Client: I want to understand the surface this nanobody covers on the ubiquinol-cytochrome c reductase iron-sulfur subunit from Alphaproteobacteria. It seems to be made mostly of loops, with a few strand residues among them.
Target sequence, possibly one domain of the protein: MWRGKPVFIRNRTKDEIEAARKVDVATLPGGANSADDKRVKKDHENFLVLVGICTHLGCIPKGQSMNDAKGDFGGWFCPCHGSHYDTSGRIRKGPAPRDLEVPPYEFVSATKIKIG
Starting nanobody, the first template: QVQLVESGGGLVQAGGSLRLSCAASGSPISRYATGWYRQAPGKQRDFLAVITLGGSTYYADSVKGRFTISRDNAKNTAYLQMNSLKVEDTAVYYCAAFDPRHPLIEYWGQGTQVTVSS

Here is the predicted structure of the unmutated complex.
Amino acid sequence: MWRGKPVFIRNRTKDEIEAARKVDVATLPGGANSADDKRVKKDHENFLVLVGICTHLGCIPKGQSMNDAKGDFGGWFCPCHGSHYDTSGRIRKGPAPRDLEVPPYEFVSATKIKIG
Amino acid sequence: QVQLVESGGGLVQAGGSLRLSCAASGSPISRYATGWYRQAPGKQRDFLAVITLGGSTYYADSVKGRFTISRDNAKNTAYLQMNSLKVEDTAVYYCAAFDPRHPLIEYWGQGTQVTVSS
């Protein structure tokens, strides 16, 4: 939790990273700012860190556990109004207007992240 | 605060059908997104289906085309119609409710056992 909000961390597979990198960001609401390489750390591209709050009306997206709903794009699915986020946490379908937020964070070791 | 009770589980032959019910009390079911999950012994809980507040539906690939989620607001009840049942569908089935006004709280039923015999 960060500022009372859940934080999602996914150790992405090669397939999940590749799927995120294939997407033409010009087609996305965030444009160039939605590029996967701007949403992860260069030396830790497998780790995606997101604020787990749907950008529509604030429900908690599902997708953190392996067997949960992941939507049509392999990422997260918000059950309240049907927003689908991809493997970079970007909005792909449904009413949410923006990507899931990437909070400020840094790696303090190979296995530890400081958020804030 | 909503309470959820599942019913309709039981023993069924492979290829058969069951309809599960998720009866809500204490609050109208229409205020929640409603989902169905299952957990087989020794496995993690699996997502199956969800119906959103607006009535749109989303299914796990493993049950798409065989299972149908629905909601009857007048009866305050959600349903999971399960067709073409397989032995691997054997599990405890749970319904869940998700409230946009209290998004950190999830409401769960106690579960109903479904056993599919060959």
What does the binder meet there?

Consultant: It meets two kinds of ground. One is greasy and compact: target Leu57, Cys59, Ile60, Phe77, Pro79, Cys80 and His81. The other is polar: target Lys62, Asn67, Asp68, Ala69 and Gly71. Residues are numbered sequentially along each chain. All structures and outcomes discussed here are computed, not measured, so real binding remains unknown.

In the starting model, binder Ala33, Val50, Thr52 and Leu53 lie over the Phe77 to His81 stretch. Tyr58 reaches Ala69, Gly71, Phe77 and His84. In CDR3, Phe98 covers Lys62 and Pro79, Pro100 and Pro103 sit near Cys59, Leu104 reaches Ile60, and Glu106 forms a salt bridge with Lys62. Framework residues Asp46 and Phe47 hold Asn67.

Client: Start with a double mutant: tyrosine 58 to arginine in CDR2, and proline 103 to arginine in CDR3. How does it fare?

Consultant: It is a predicted loss, a plain one, and the template stays. Tyr58 lies against target Ala69, Gly71, Phe77 and His84, and its side chain hydrogen-bonds to the backbone of Gly71. Pro103 rests on Cys59 and Ile60. With both arginines, the model finds no placement it trusts. Two bulky positive charges probably suit these mostly uncharged contacts poorly, but the pair cannot be separated.

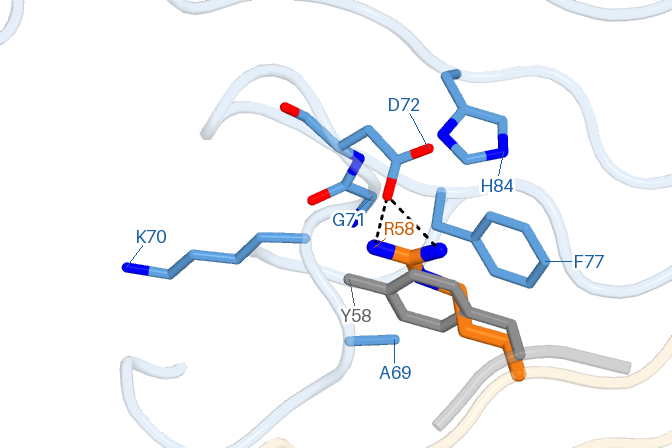
Tyrosine 58 to arginine, with the old side chain in gray, the new one in orange, and target residues including Ala69, Gly71, Phe77 and His84 in blue. These views use one predicted model apiece and draw its polar contacts as dashes; the description keeps to bonds found in a majority of the models.

Client: Next, threonine 52 to methionine, in CDR2 above Cys80 and His81.

Consultant: The prediction is essentially level, so the template is kept. Met52 still covers target Cys80 and His81 and also reaches Phe77, Pro79 and Gly82. Meanwhile, Tyr58 loses its contact with Ala69. That loss may offset the extra reach of the longer, greasy side chain.

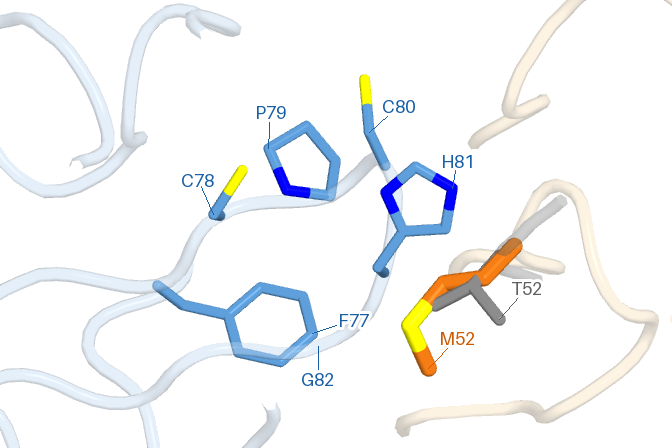
Threonine 52 to methionine, near target Phe77, Pro79, Cys80, His81 and Gly82.

Client: What about two mutations in CDR3, phenylalanine 98 to glutamate and proline 100 to methionine?

Consultant: A large predicted loss follows, and the template is unchanged. Phe98 covers target Lys62 and Pro79, while Pro100 sits against Cys59 and Cys80. In the mutant, neither contact survives in a trustworthy pose. Glutamate could in principle attract Lys62, but it gives up the aromatic ring, which may matter more. How much methionine contributes is unresolved.

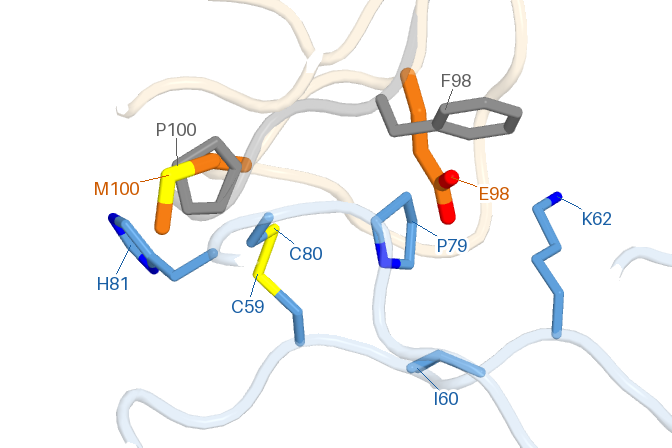
Proline 100 to methionine and phenylalanine 98 to glutamate, near target Cys59, Lys62, Pro79 and Cys80.

Client: Leucine 53 also sits in CDR2, by Cys80 and His81. What does leucine 53 to tyrosine do?

Consultant: The mutant falls far behind in the predictions, and the template holds. Leu53 does two jobs: its backbone hydrogen-bonds with the backbone of target Cys80, and its side chain covers Cys80 and His81. With Tyr53, the modelled binding mode becomes uncertain. The larger ring is probably too bulky for this close approach.

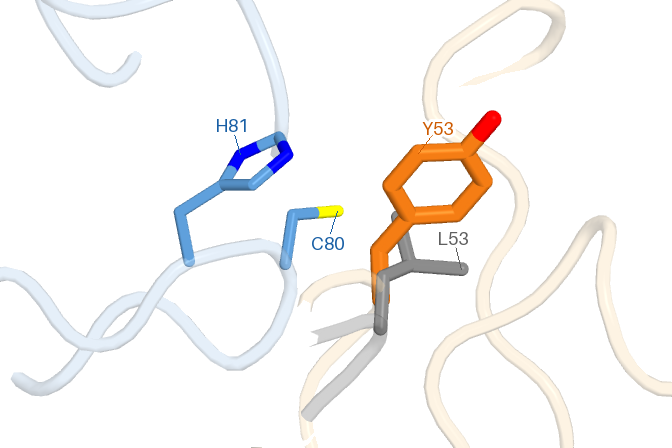
Leucine 53 to tyrosine, beside target Cys80 and His81.

Client: Glutamate 106 is the CDR3 partner of Lys62. Consider glutamate 106 to histidine.

Consultant: That brings a large predicted loss, leaving the template in place. Glu106 pairs its negative charge with the positive charge of target Lys62. Histidine cannot supply that negative charge, which is the likeliest reason the model loses confidence in the interface.

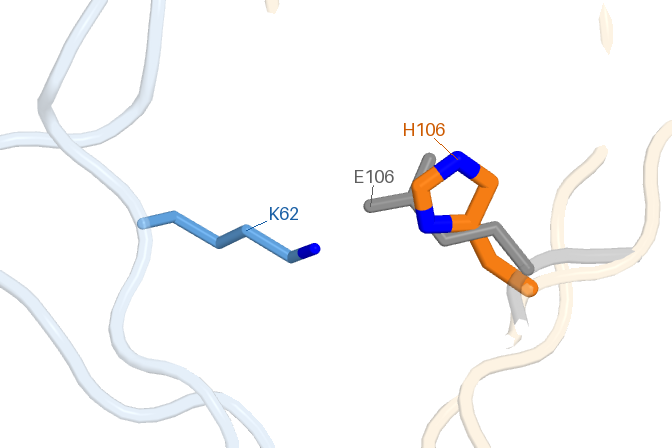
Glutamate 106 to histidine, laid onto the earlier design's pose beside target Lys62.

Client: Now alanine 33 to tryptophan, in CDR1 over Pro79, together with glutamate 106 to glycine.

Consultant: The double mutant is predicted to be much weaker, so the template remains. Ala33 makes a small contact with target Pro79, and Glu106 holds Lys62. Glycine has no side chain to form the salt bridge, and tryptophan is far larger than alanine. Either change could do harm; together they leave no dependable pose, and the blame cannot be divided.

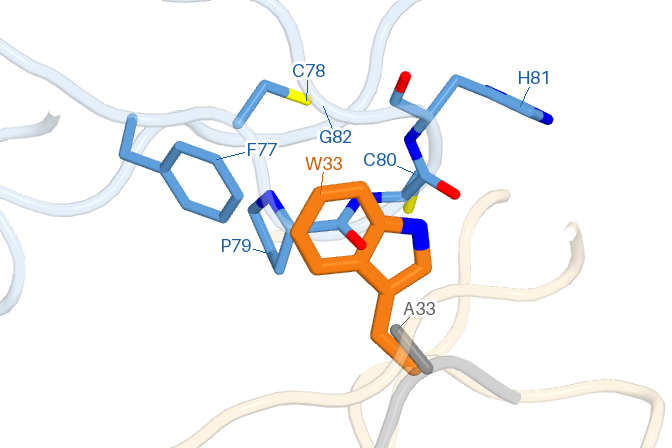
Alanine 33 to tryptophan, laid onto the earlier design's pose near target Phe77, Pro79 and Cys80.

Client: A gentler-looking pair: alanine 33 to serine and threonine 52 to serine.

Consultant: Even so, the predicted loss is large, and the template carries on. Ala33 touches target Pro79, and Thr52 covers Cys80 and His81. Both serines are small and polar, and at position 52 the mutation removes a methyl group. Less greasy contact is a plausible reason, though it hardly accounts for so big a drop, and the two effects are not isolated.

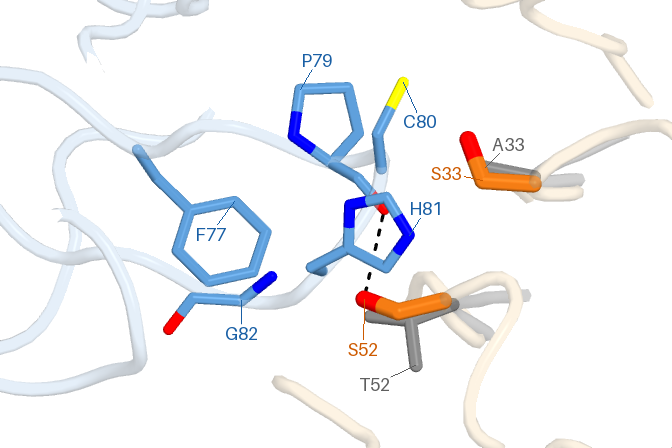
Threonine 52 to serine and alanine 33 to serine, near target Pro79, Cys80 and His81.

Client: Valine 50, in CDR2, faces Phe77 and Pro79. Does valine 50 to leucine matter?

Consultant: Yes, as a large predicted loss; the template is not replaced. Val50 fits against target Phe77 and Pro79. Leucine is just as greasy but slightly larger, and the model can no longer place the binder with confidence. A tight space is the natural inference, since greasiness itself is retained.

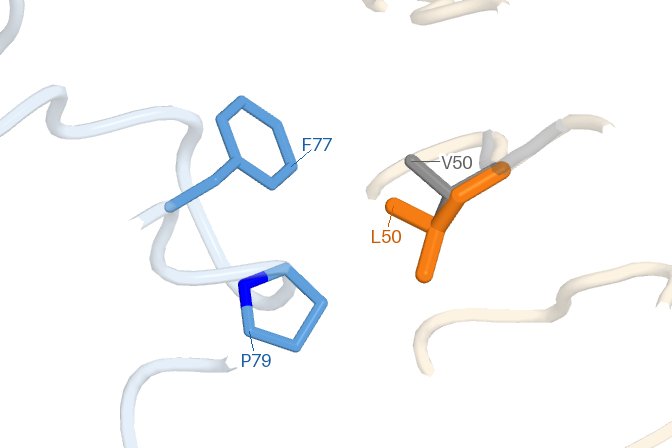
Valine 50 to leucine, laid onto the earlier design's pose against target Phe77 and Pro79.

Client: Back to position 98, over Lys62 and Pro79, with phenylalanine 98 to tyrosine.

Consultant: Here the predictions show a large gain, and this mutant becomes the template. Tyr98 keeps the same target partners, Lys62 and Pro79. Elsewhere, binder Tyr37 now rests against target Asp68. The added hydroxyl may suit the polar surroundings of Lys62 while the ring is preserved, but the contacts alone don't explain the size of the gain.

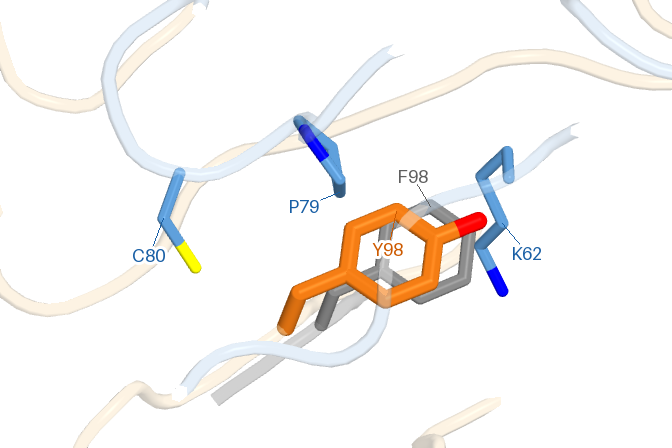
Phenylalanine 98 to tyrosine, near target Lys62, Pro79 and Cys80.

Client: From that template, take leucine 53 to lysine together with tyrosine 98 back to phenylalanine.

Consultant: A large predicted loss results, and the template with Tyr98 stands. Leu53 had covered target Cys80 and His81, and Tyr98 had covered Lys62 and Pro79; neither set of contacts is now modelled reliably. Restoring phenylalanine undoes the previous mutation, which could explain the drop by itself. Lysine's charge may also suit the greasy contact badly, but this mutant cannot show it.

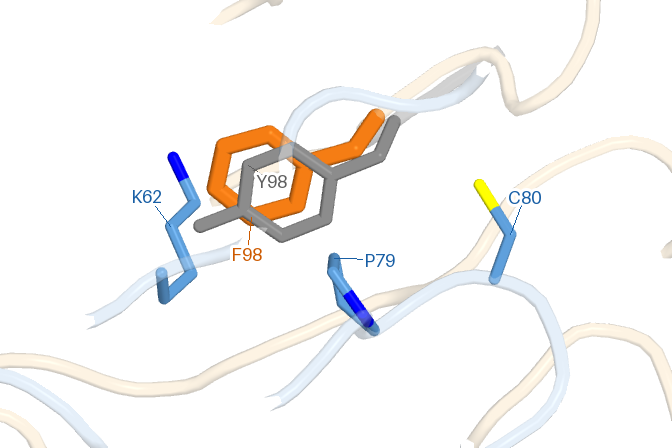
Tyrosine 98 to phenylalanine, laid onto the earlier design's pose near target Lys62 and Pro79.

Client: The same two positions again: leucine 53 to isoleucine and tyrosine 98 to tryptophan.

Consultant: The pair gives a plain predicted gain and becomes the new template. Ile53 keeps the backbone hydrogen bond with target Cys80 and the cover over Cys80 and His81. Trp98 still lies on Lys62 and Pro79. Both mutations conserve character, greasy for greasy and aromatic for aromatic, which probably helps the contacts persist. Which one brings the improvement is unknown.

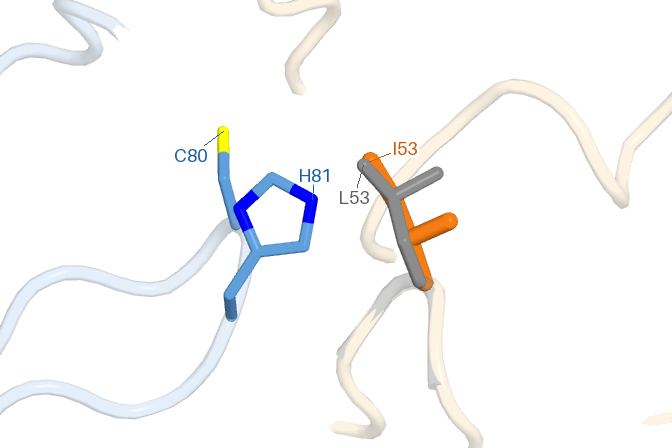
Leucine 53 to isoleucine, beside target Cys80 and His81.

Client: Then threonine 52 to tryptophan, with tryptophan 98 back to tyrosine.

Consultant: This mutant drops far back in the predictions, so the template keeps Thr52 and Trp98. Thr52 had sat on target Cys80 and His81, and Trp98 on Lys62 and Pro79. Tyrosine 98 served well in an earlier template, so suspicion falls on tryptophan 52, perhaps because of its bulk. The combination leaves that unproven.

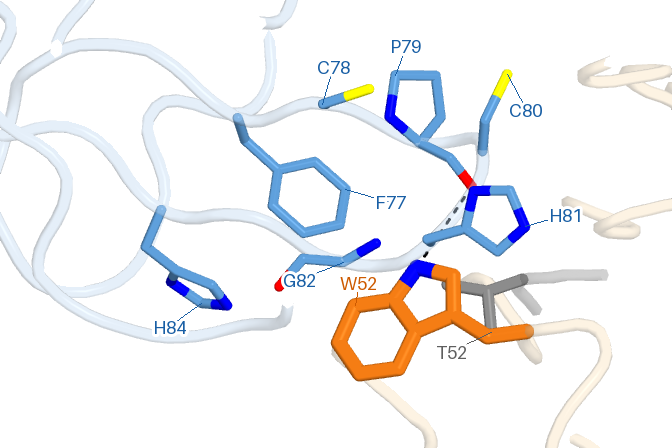
Threonine 52 to tryptophan, near target Phe77, Pro79, Cys80 and His81.

Client: How about valine 50 to phenylalanine and glutamate 106 to tyrosine?

Consultant: Another large loss is predicted, with no change of template. Val50 had fitted against target Phe77 and Pro79, and Glu106 had paired with Lys62. Phenylalanine adds bulk at 50, while tyrosine removes the negative charge at 106. Both are plausible causes of the uncertain pose, but they are tested together.

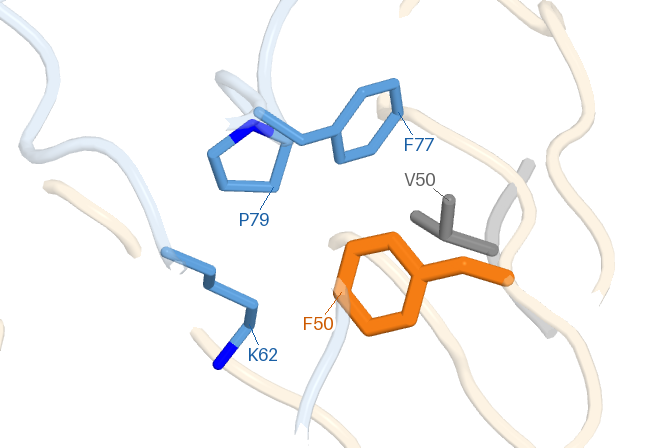
Valine 50 to phenylalanine, with target Phe77, Pro79 and Lys62 shown.

Client: Glutamate 106 to phenylalanine would test that position alone.

Consultant: It does, and the predicted loss is again large; the template stays put. Phe106 makes only faint contact with target Ile60 and Lys62, in place of the salt bridge to Lys62. Binder Asp46 also loses its hydrogen bond to Asn67. A greasy ring cannot replace the charge pairing, which probably accounts for much of the fall.

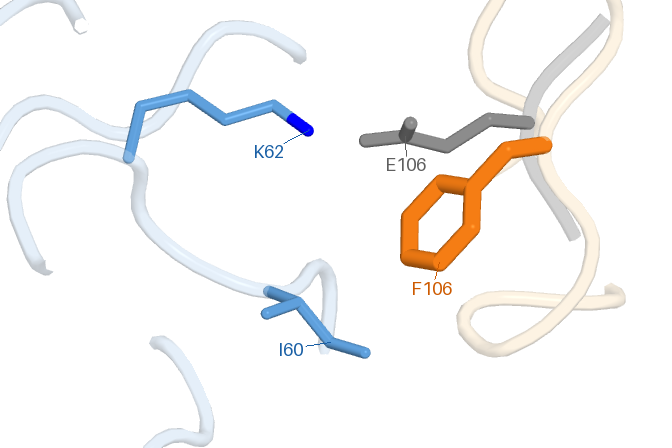
Glutamate 106 to phenylalanine, near target Ile60 and Lys62.

Client: Two residues have no steady target contact in the template: Gly54 in CDR2 and Asp99 in CDR3. What of glycine 54 to aspartate with aspartate 99 to threonine?

Consultant: This is a plain predicted gain, and the double mutant becomes the template. Asp54 lightly meets target His81, and Thr99 grazes Cys59 and Cys80. Neighbouring Pro100 adds a contact with Leu57. Losing a charge at 99 may suit the cysteines, but the new contacts are slight, and the credit cannot be assigned to either mutation.

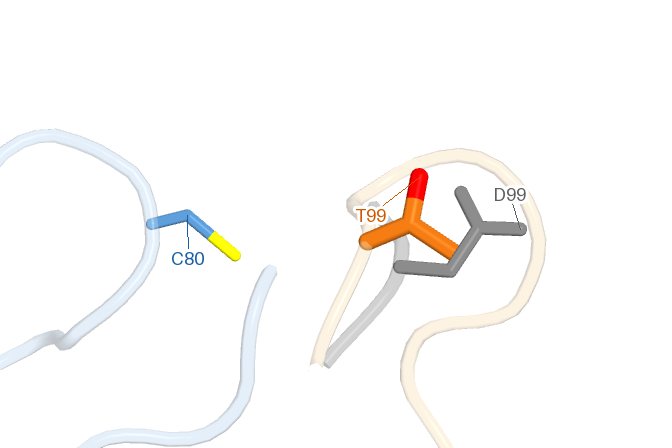
Aspartate 99 to threonine, near target Cys80.

Client: Next, valine 50 to methionine and tyrosine 58 to aspartate, both in CDR2.

Consultant: The predictions give a large loss, and the template survives. Val50's contacts with target Phe77 and Pro79 become unreliable, as do those of Tyr58 with Ala69, Gly71, Phe77 and His84. Aspartate is much smaller than tyrosine and has no ring to cover that ground. Methionine is longer than valine, so it may contribute too.

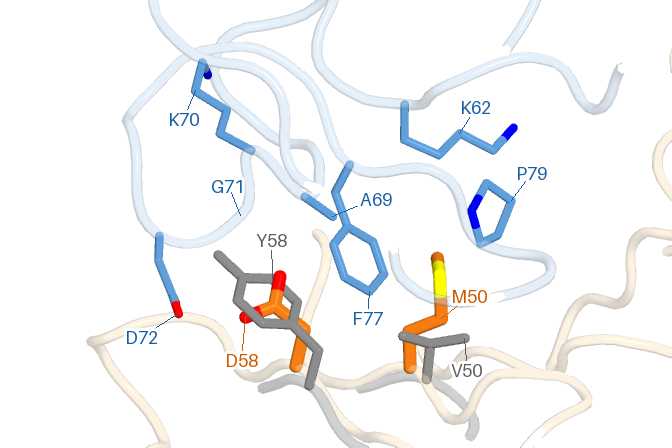
Tyrosine 58 to aspartate and valine 50 to methionine, near target Ala69, Gly71, Phe77 and Pro79.

Client: And isoleucine 53 to asparagine, at the spot over Cys80 and His81?

Consultant: It is a plain predicted loss, so Ile53 stays in the template. Asn53 keeps the backbone hydrogen bond with target Cys80, but its side chain no longer covers Cys80 and His81. Binder Ala33 also loses its contact with Pro79. Since the backbone bond survives, the missing greasy side chain is the likelier problem.

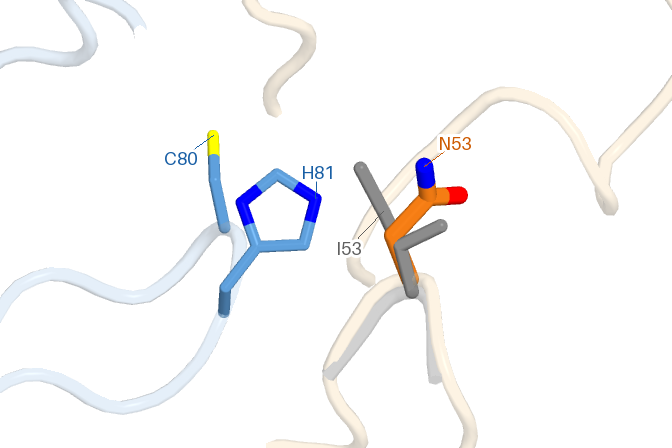
Isoleucine 53 to asparagine, beside target Cys80 and His81.

Client: Now threonine 52 to glutamate with proline 103 to valine.

Consultant: The mutant is predicted to lose heavily, and the template is retained. Thr52 sits on target Cys80 and His81, while Pro103 by now only grazes Gly58, Cys59 and Ile60. Neither replacement settles into a reliable pose. Glutamate's charge probably fits poorly beside this largely greasy patch, but valine's share is unknown.

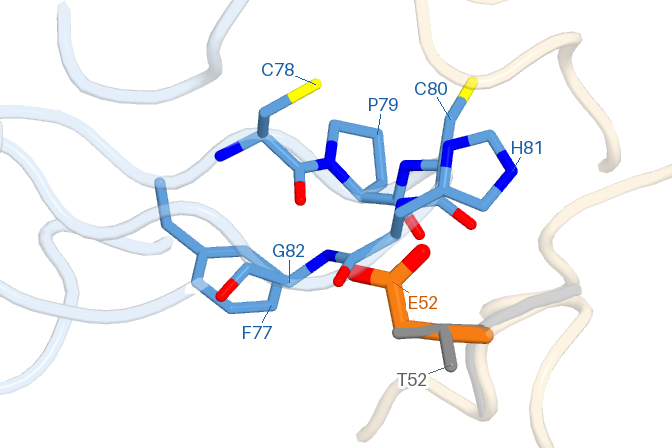
Threonine 52 to glutamate, laid onto the earlier design's pose near target Phe77, Pro79, Cys80 and His81.

Client: So which design stands at the end?

Consultant: The template carrying Ile53, Asp54, Trp98 and Thr99 is the overall best, with a large predicted gain over the start and a confidently modelled interface.
Final nanobody: QVQLVESGGGLVQAGGSLRLSCAASGSPISRYATGWYRQAPGKQRDFLAVITIDGSTYYADSVKGRFTISRDNAKNTAYLQMNSLKVEDTAVYYCAAWTPRHPLIEYWGQGTQVTVSS

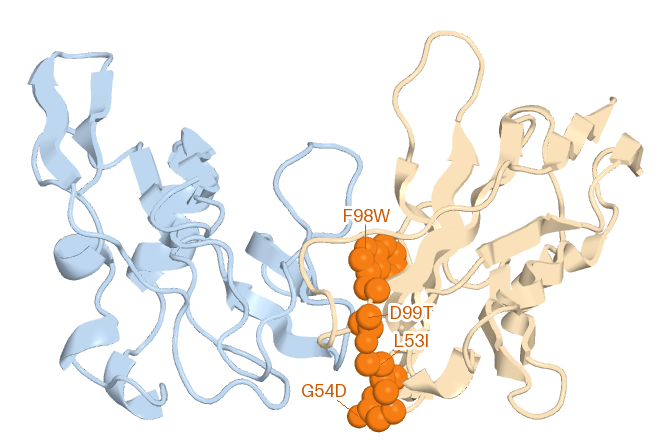
The whole final complex, with the target in pale blue, the binder in pale orange, and the side chains that differ from the start as orange spheres.

Client: What does this target want from a binder?

Consultant: The predictions favor a negative charge at 106 to pair with target Lys62. Histidine and phenylalanine each fail there alone, and glycine and tyrosine fail in company. At 98, over Lys62 and Pro79, they favor an aromatic side chain, with tyrosine clearly ahead of phenylalanine; tryptophan also does well, though it arrives alongside Ile53.

Facing target Phe77 and Pro79, position 50 favors compact valine. Leucine alone is enough for a large loss, and the larger phenylalanine and methionine fail in pairs. Position 53 favors a branched, greasy side chain over Cys80 and His81: leucine and isoleucine serve, while tyrosine and asparagine lose. Lysine's result is clouded by its partner mutation.

Position 52 tolerates threonine or methionine; serine, tryptophan and glutamate all appear in losing pairs, so caution is sensible. Tyrosine is the safe choice at 58, where it covers Ala69 and Gly71, and small alanine at 33, by Pro79, though their alternatives are tested only in company. The same doubt covers prolines 100 and 103. Asp54 and Thr99 are worth keeping together, since their separate effects are unknown.

Above all, the predictions advise against trading away the charge at 106, adding bulk at 50, or putting a polar side chain at 53.